The target is a bacterial DUF2203 family protein.

Target sequence: MDWTMNLYDKDDGFKIFTLKEANALLPKIIEITEQTVMELEQIKQRLEVEKIVDEDEAYLHFESESNLILEEWAEHMVELGVYPKGYFTVDFKSPIPDTLFCWTYGEEKISHTHKIYQSFKDRIPINDENILGFEQSLN

Starting minibinder sequence: EPREITLEEFREISKHATKEERLKLIREQAEVAERIAREEGFFSPEAINAWTNVGMQVLYSEVFGN

In silico complex, binder last:
Amino acid sequence: MDWTMNLYDKDDGFKIFTLKEANALLPKIIEITEQTVMELEQIKQRLEVEKIVDEDEAYLHFESESNLILEEWAEHMVELGVYPKGYFTVDFKSPIPDTLFCWTYGEEKISHTHKIYQSFKDRIPINDENILGFEQSLN
Amino acid sequence: EPREITLEEFREISKHATKEERLKLIREQAEVAERIAREEGFFSPEAINAWTNVGMQVLYSEVFGN
Repeated sequence: MDWTMNLYDKDDGFKIFTLKEANALLPKIIEITEQTVMELEQIKQRLEVEKIVDEDEAYLHFESESNLILEEWAEHMVELGVYPKGYFTVDFKSPIPDTLFCWTYGEEKISHTHKIYQSFKDRIPINDENILGFEQSLN
Repeated sequence: EPREITLEEFREISKHATKEERLKLIREQAEVAERIAREEGFFSPEAINAWTNVGMQVLYSEVFGN
């Protein structure tokens, strides 16, 4: 059987958003993400203290706690119907087939699109400031 | 053809890597996550899991010194 999938024909639990609807949800996404970032900052501070005593154990503890927090963030995004991606980046299904709206933490509004089949680096900015946010996260 | 690496593998590689080398590896892992999304489904649990691993790699890179 030929396996072909149209992501917009599959009921995967992810919602189709107009740009207006996506920007309307964004304050909630930012709130959840900011809380997660605050928790990660506490975990990073704990790592610095624990490293003094036992560096290997401190990194294992950091990994365990941080992975749980990132998994929880991803679950919240899925519950909202948006696709969690990388480090605090989300994609929204748009009404345009195979086109996604993209937001990365630090951006005030959704200002990127990309095709599902395009790599992250090939995103088409709605304006230029959104490219800078993701690259800062990777640097 | 690069594969998805475990967090343990990333941590071990990173012990001896520069920041630039870690960021290059993370970009390669992001491309692996994109490939998994195309192959398994963009919104599949496999794709989400792969992206969560990339997120942990970014976080690790923030806490490793150069």

All structures and changes in binding described here came from computation, not experiment.

## Design 1: F43W/T52N

F43W/T52N left predicted binding about the same. In the binder's loop, tryptophan 43 kept the target's F14, Y83 and K93 as neighbours and traded D12 for L100. On helix 3, asparagine 52 hydrogen-bonded to target N67 but lost E71. The starting design remained the running best.

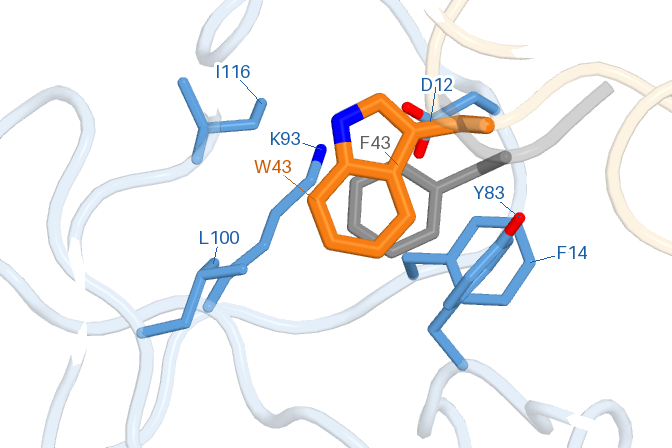
F43W beside target D12, F14, Y83, K93 and L100, with the old side chain gray, the new one orange and target residues blue. Here and below, any dashes link polar atoms that lie close in one sampled model; the text follows the consensus of the predictions, so the two can differ.

## Design 2: V63E

With V63E, predicted affinity fell. The helix 3 valine had rested against target K44, L47 and F62. Glutamate lost F62 and came close to target E48, so charge repulsion and a poorer hydrophobic fit probably both contributed.

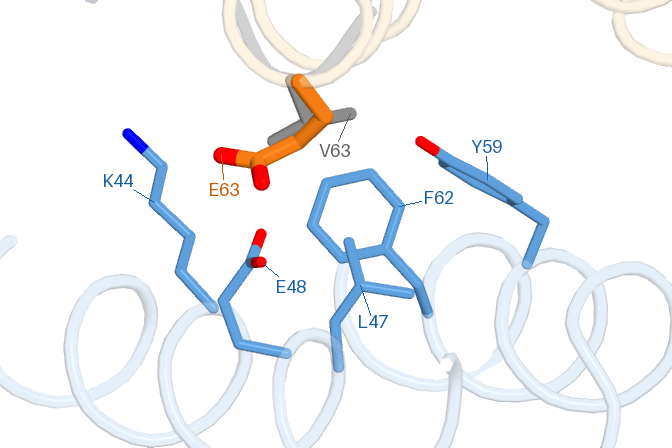
V63E among target K44, L47, E48 and F62.

## Design 3: E34G

E34G made little difference to predicted binding. The helix 2 glutamate had touched target S119 and F120 and hydrogen-bonded to the F120 backbone. Glycine made no lasting contact, which suggests that those interactions were worth little overall.

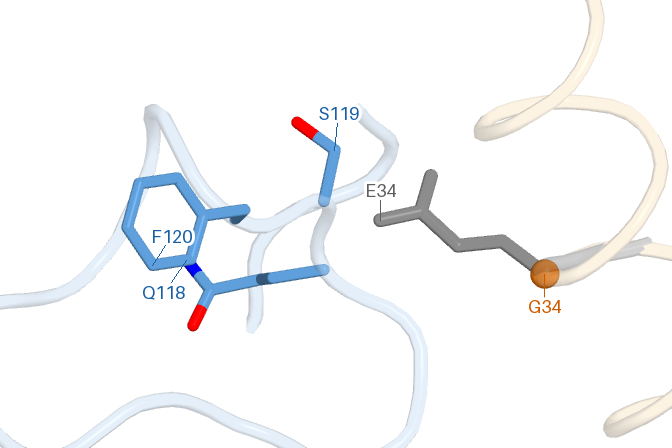
E34G near target Q118, S119 and F120.

## Design 4: V58K

V58K was predicted to diminish binding greatly. The helix 3 valine had lain against target Y87, whereas the lysine variant could not be placed reliably on the target. A long, charged side chain may be hard to accommodate there, but no dependable contacts were available to check this.

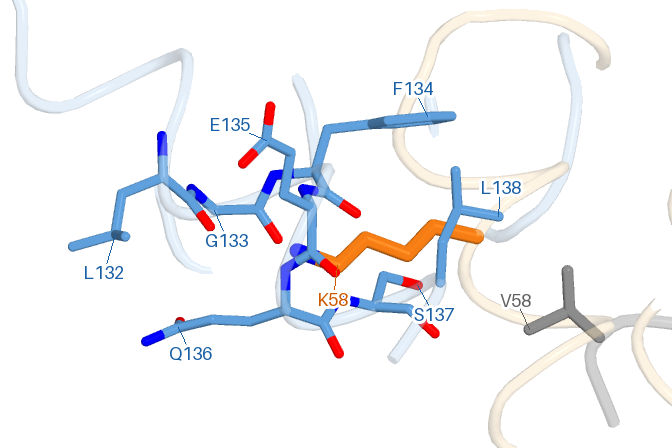
V58K laid onto the earlier design's pose, with target residues L132 to L138.

## Design 5: E34D

Predicted binding was stronger with E34D, which became the running best. The shorter aspartate gave up the hydrogen bond to target F120 and only brushed K85, Q118, S119 and F120. Meanwhile, binder F42 gained target F14 but lost its backbone hydrogen bond to Y83, and binder F43 exchanged target K93 for G13 and V78. The aspartate's own contacts do not explain the gain, though a better seated loop might.

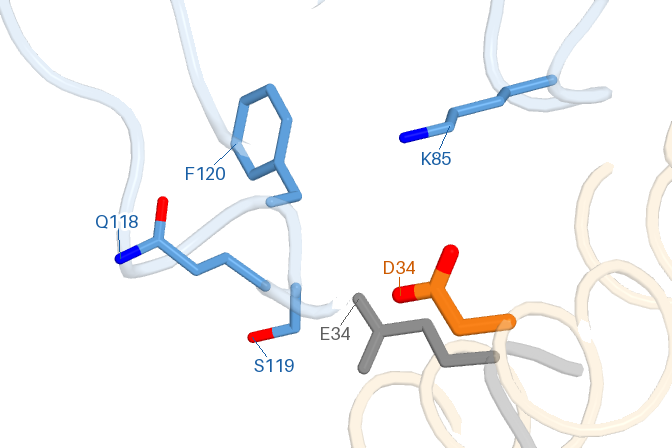
E34D near target K85, Q118, S119 and F120.

## Design 6: F43L/T52I

Predicted affinity rose with F43L/T52I, and both mutations joined E34D in the running best. Leucine 43 kept the loop's contacts with target G13, F14, V78, G81, V82 and Y83, and added D12, including a hydrogen bond from its backbone. Isoleucine 52 stayed against target E71 and exchanged L70 for A74. Helix 1 also gained contacts, with binder L7 and E8 reaching target Y59 and binder R11 forming a salt bridge with target D56. The aliphatic side chains may have fitted their largely nonpolar patches better, but neither can be credited alone.

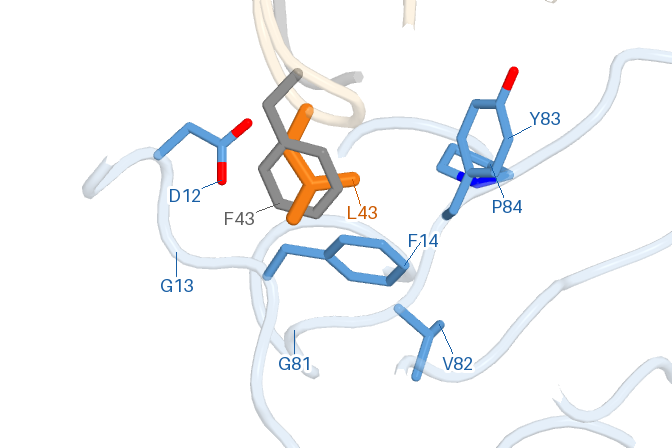
F43L among target D12, G13, F14, G81, V82 and Y83.

## Design 7: G55P/F64Y

G55P/F64Y gave far weaker predicted binding. On helix 3, glycine 55 had only grazed target L70 and G86, while proline pressed against L70 and Y87. Phenylalanine 64 had nestled among target K51, E55, A58, Y59 and F62, but tyrosine retained only Y59. Proline can distort a helix and a hydroxyl is costly to bury, so either mutation could have been responsible.

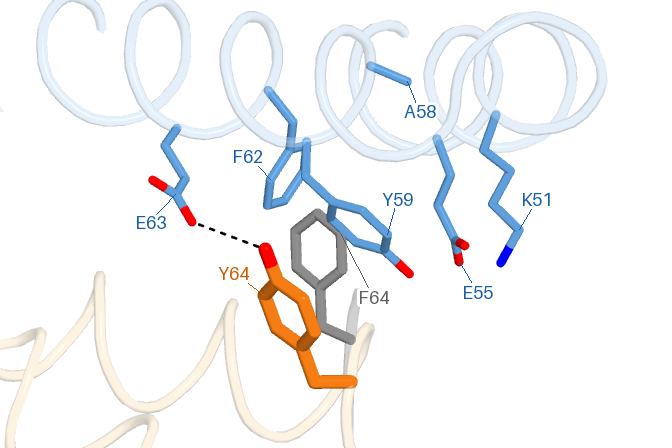
F64Y beside target K51, E55, A58, Y59 and F62.

## Design 8: E40D

E40D was inferior by the score. The helix 2 glutamate had hydrogen-bonded through its backbone to target K10, while aspartate held no stable contact. Helix 1 also lost its links to target Y59 and D56. Aspartate favors helices less than glutamate does and may have altered how the binder sat.

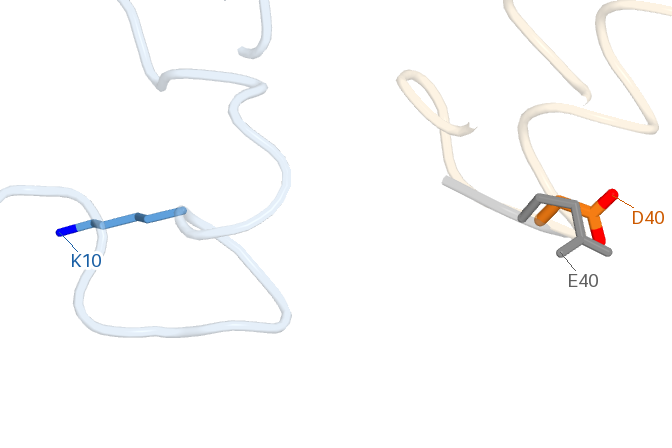
E40D near target K10.

## Design 9: S61D/V63W

Predicted affinity held roughly steady with S61D/V63W. Position 61 on helix 3 did not engage the target as either residue. Tryptophan 63 kept valine's contacts and added target L40, I43 and F62, but binder E62 lost its salt bridge to target K44. The gains and losses may have cancelled.

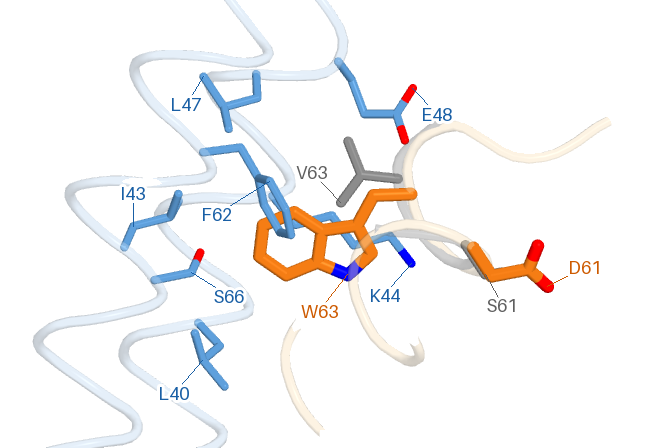
V63W and S61D with target L40, I43, K44, L47 and F62.

## Design 10: F42W

With F42W, predicted affinity fell sharply. The loop phenylalanine had fitted against target F14, Y83 and I116, its backbone hydrogen-bonded to D12. Tryptophan lost D12 and F14 and reached target L7 and L100, while the whole binder shifted and helix 1 let go of target Y59 and D56. The larger ring was probably too bulky for the original site.

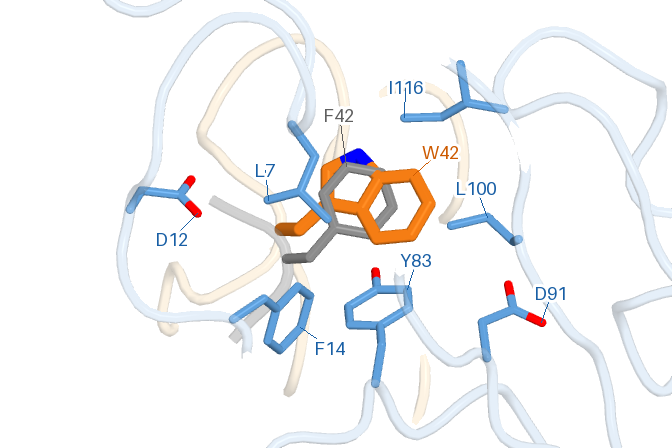
F42W among target L7, D12, F14, Y83, L100 and I116.

## Design 11: L7K/I48S

L7K/I48S scored about level with the running best. On helix 1, lysine 7 stayed beside target E63, lost Y59 and gained a hydrogen bond to N67. On helix 3, serine 48 only skimmed target V78 and P84, which isoleucine had covered. Either that hydrophobic contact mattered little or gains elsewhere offset its loss.

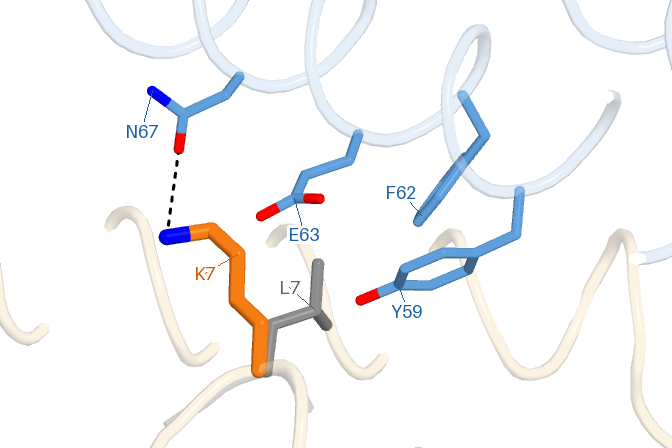
L7K near target Y59, E63 and N67.

## Design 12: F42E/W51K

F42E/W51K was predicted to diminish binding. Glutamate 42 formed a salt bridge with target K85 but lost D12, F14 and I116. Tryptophan 51, on helix 3, had hydrogen-bonded to target Y83 and spread across Y83, K85, G86 and Y87, whereas lysine met only the like-charged K85. The new salt bridge apparently could not make up for removing both aromatic rings.

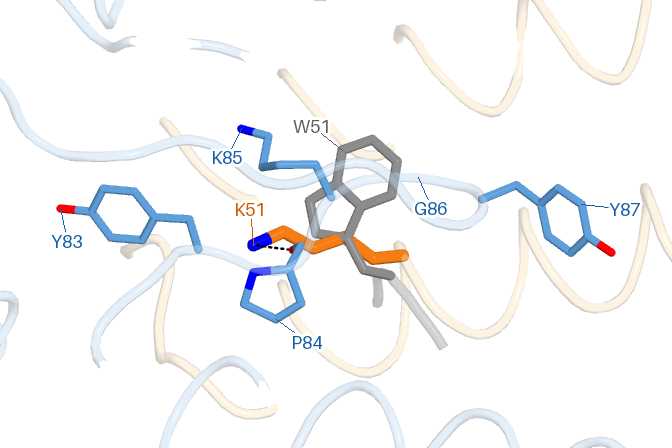
W51K beside target Y83, K85, G86 and Y87.

## Design 13: I52Y

Predicted binding was weaker with I52Y. Isoleucine had touched target E71 and A74, while tyrosine kept E71 and swapped A74 for the polar N67. A compact side chain probably suits the surface by that small alanine better than a long ring does.

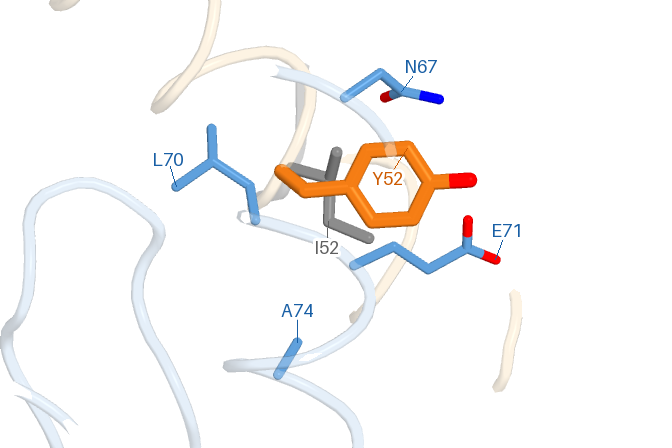
I52Y near target N67, L70, E71 and A74.

## Design 14: L59I

L59I left predicted affinity essentially unchanged. Like the helix 3 leucine, isoleucine sat against target L40, F62 and L70, and it also reached K44. This hydrophobic patch seemed to accept either branching pattern.

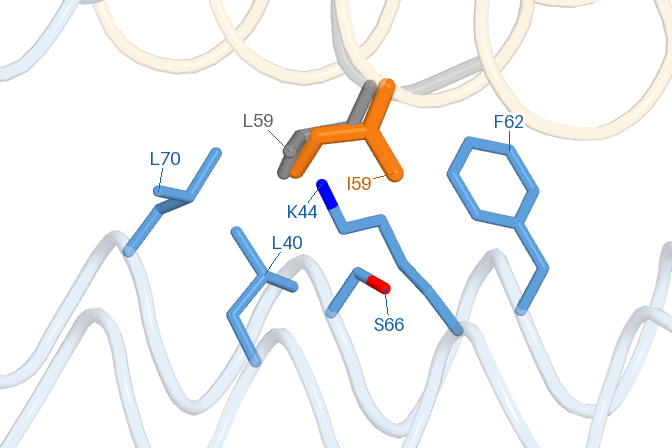
L59I among target L40, K44, F62 and L70.

## Design 15: V63F

V63F brought no clear change in predicted binding. Phenylalanine preserved valine's contacts with target K44 and L47 and its backbone hydrogen bond to K51, and extended to L40, I43 and F62. Valine apparently already supplied enough hydrophobic surface.

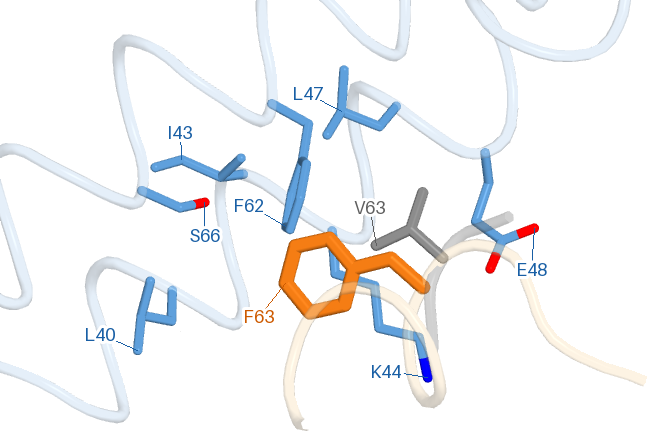
V63F beside target L40, I43, K44, L47 and F62.

## Design 16: E40K

With E40K, predicted affinity stayed about where it was. Lysine lost the backbone hydrogen bond to target K10, just as aspartate had. Neither that bond nor the negative charge therefore seemed essential, and losing the bond is unlikely to explain the E40D result by itself.

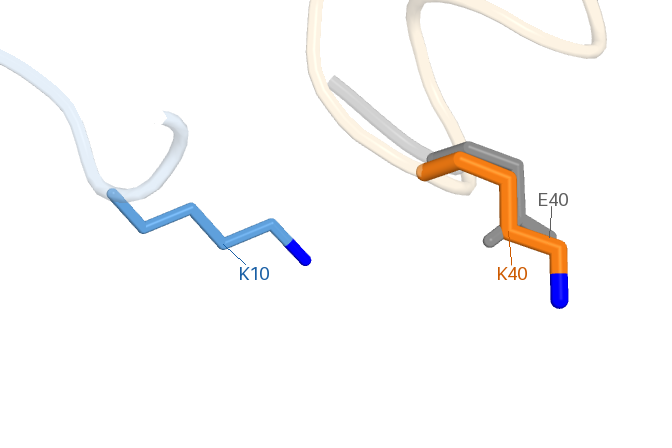
E40K near target K10.

## Design 17: E39Q

E39Q had little effect on predicted binding. The helix 2 glutamate had made only glancing contact with target K10, and glutamine had no consistent partner, as might be expected at the edge of an interface.

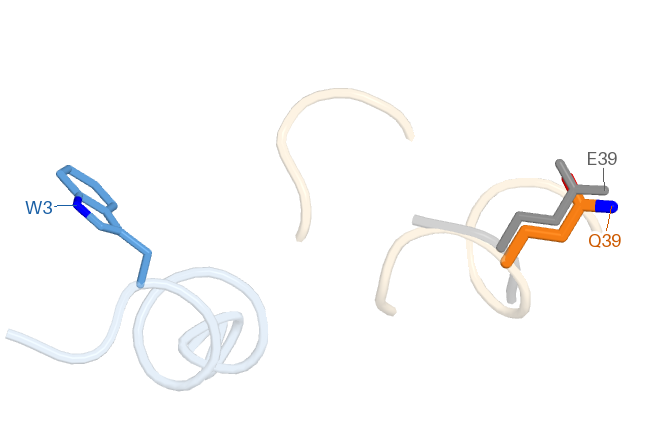
E39Q shown with target W3.

## Design 18: E40K/V63F

Together, E40K/V63F roughly matched the running best by the score. Lysine 40 only brushed target K10, without the backbone hydrogen bond, while phenylalanine 63 added target I43 and F62. Each mutation had been neutral alone, and combining them revealed no further benefit.

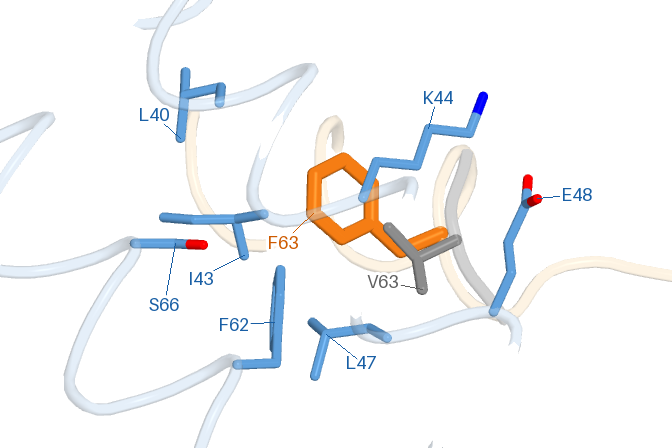
V63F among target I43, K44, L47 and F62.

## The overall best

Design 6, carrying E34D/F43L/T52I, was the overall best. Its predicted binding was far stronger than that of the starting design, and its interface was modelled with confidence.

Final sequence: EPREITLEEFREISKHATKEERLKLIREQAEVADRIAREEGFLSPEAINAWINVGMQVLYSEVFGN

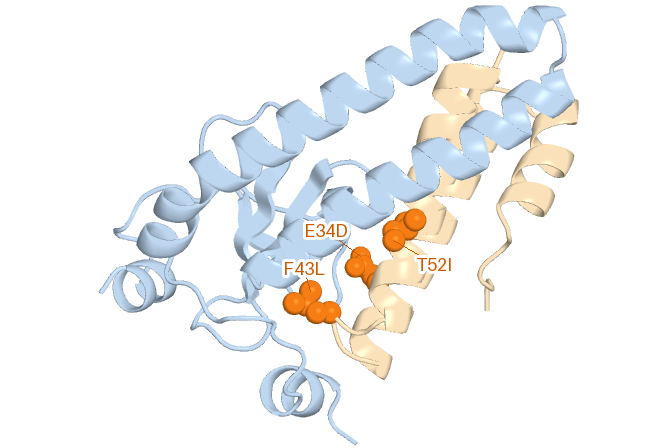
The final complex, with the target pale blue, the binder pale orange and the E34D/F43L/T52I side chains as orange spheres.

## What this target wants

The predictions favored a hydrophobic cluster around target F14 and Y83, built from binder F42, L43 and W51. Fit seemed to matter more than size, with phenylalanine much preferred to tryptophan at 42. Nearby, aspartate was the best residue tried at 34, and in the final model it hydrogen-bonded to target Y83 and formed a salt bridge with K85.

Along helix 3, the predictions favored mostly nonpolar side chains. Binder I52, which arrived together with L43, sat by target A74, while binder M56, L59, Y60, V63 and F64 covered the surface around target L40, L47, Y59, F62 and L70. Isoleucine at 59 and aromatic rings at 63 were tolerated without gain. Polar links, such as binder R11 to target D56 and binder E62 to target K44, accompanied this surface but were not tested by mutation.

The predictions argued against lysine at binder position 58, glutamate at 63, aspartate at 40 and oversized rings at 42 or 52. They also disfavored G55P/F64Y and the replacement of both F42 and W51 with charged residues, although each pair was tested only as a whole.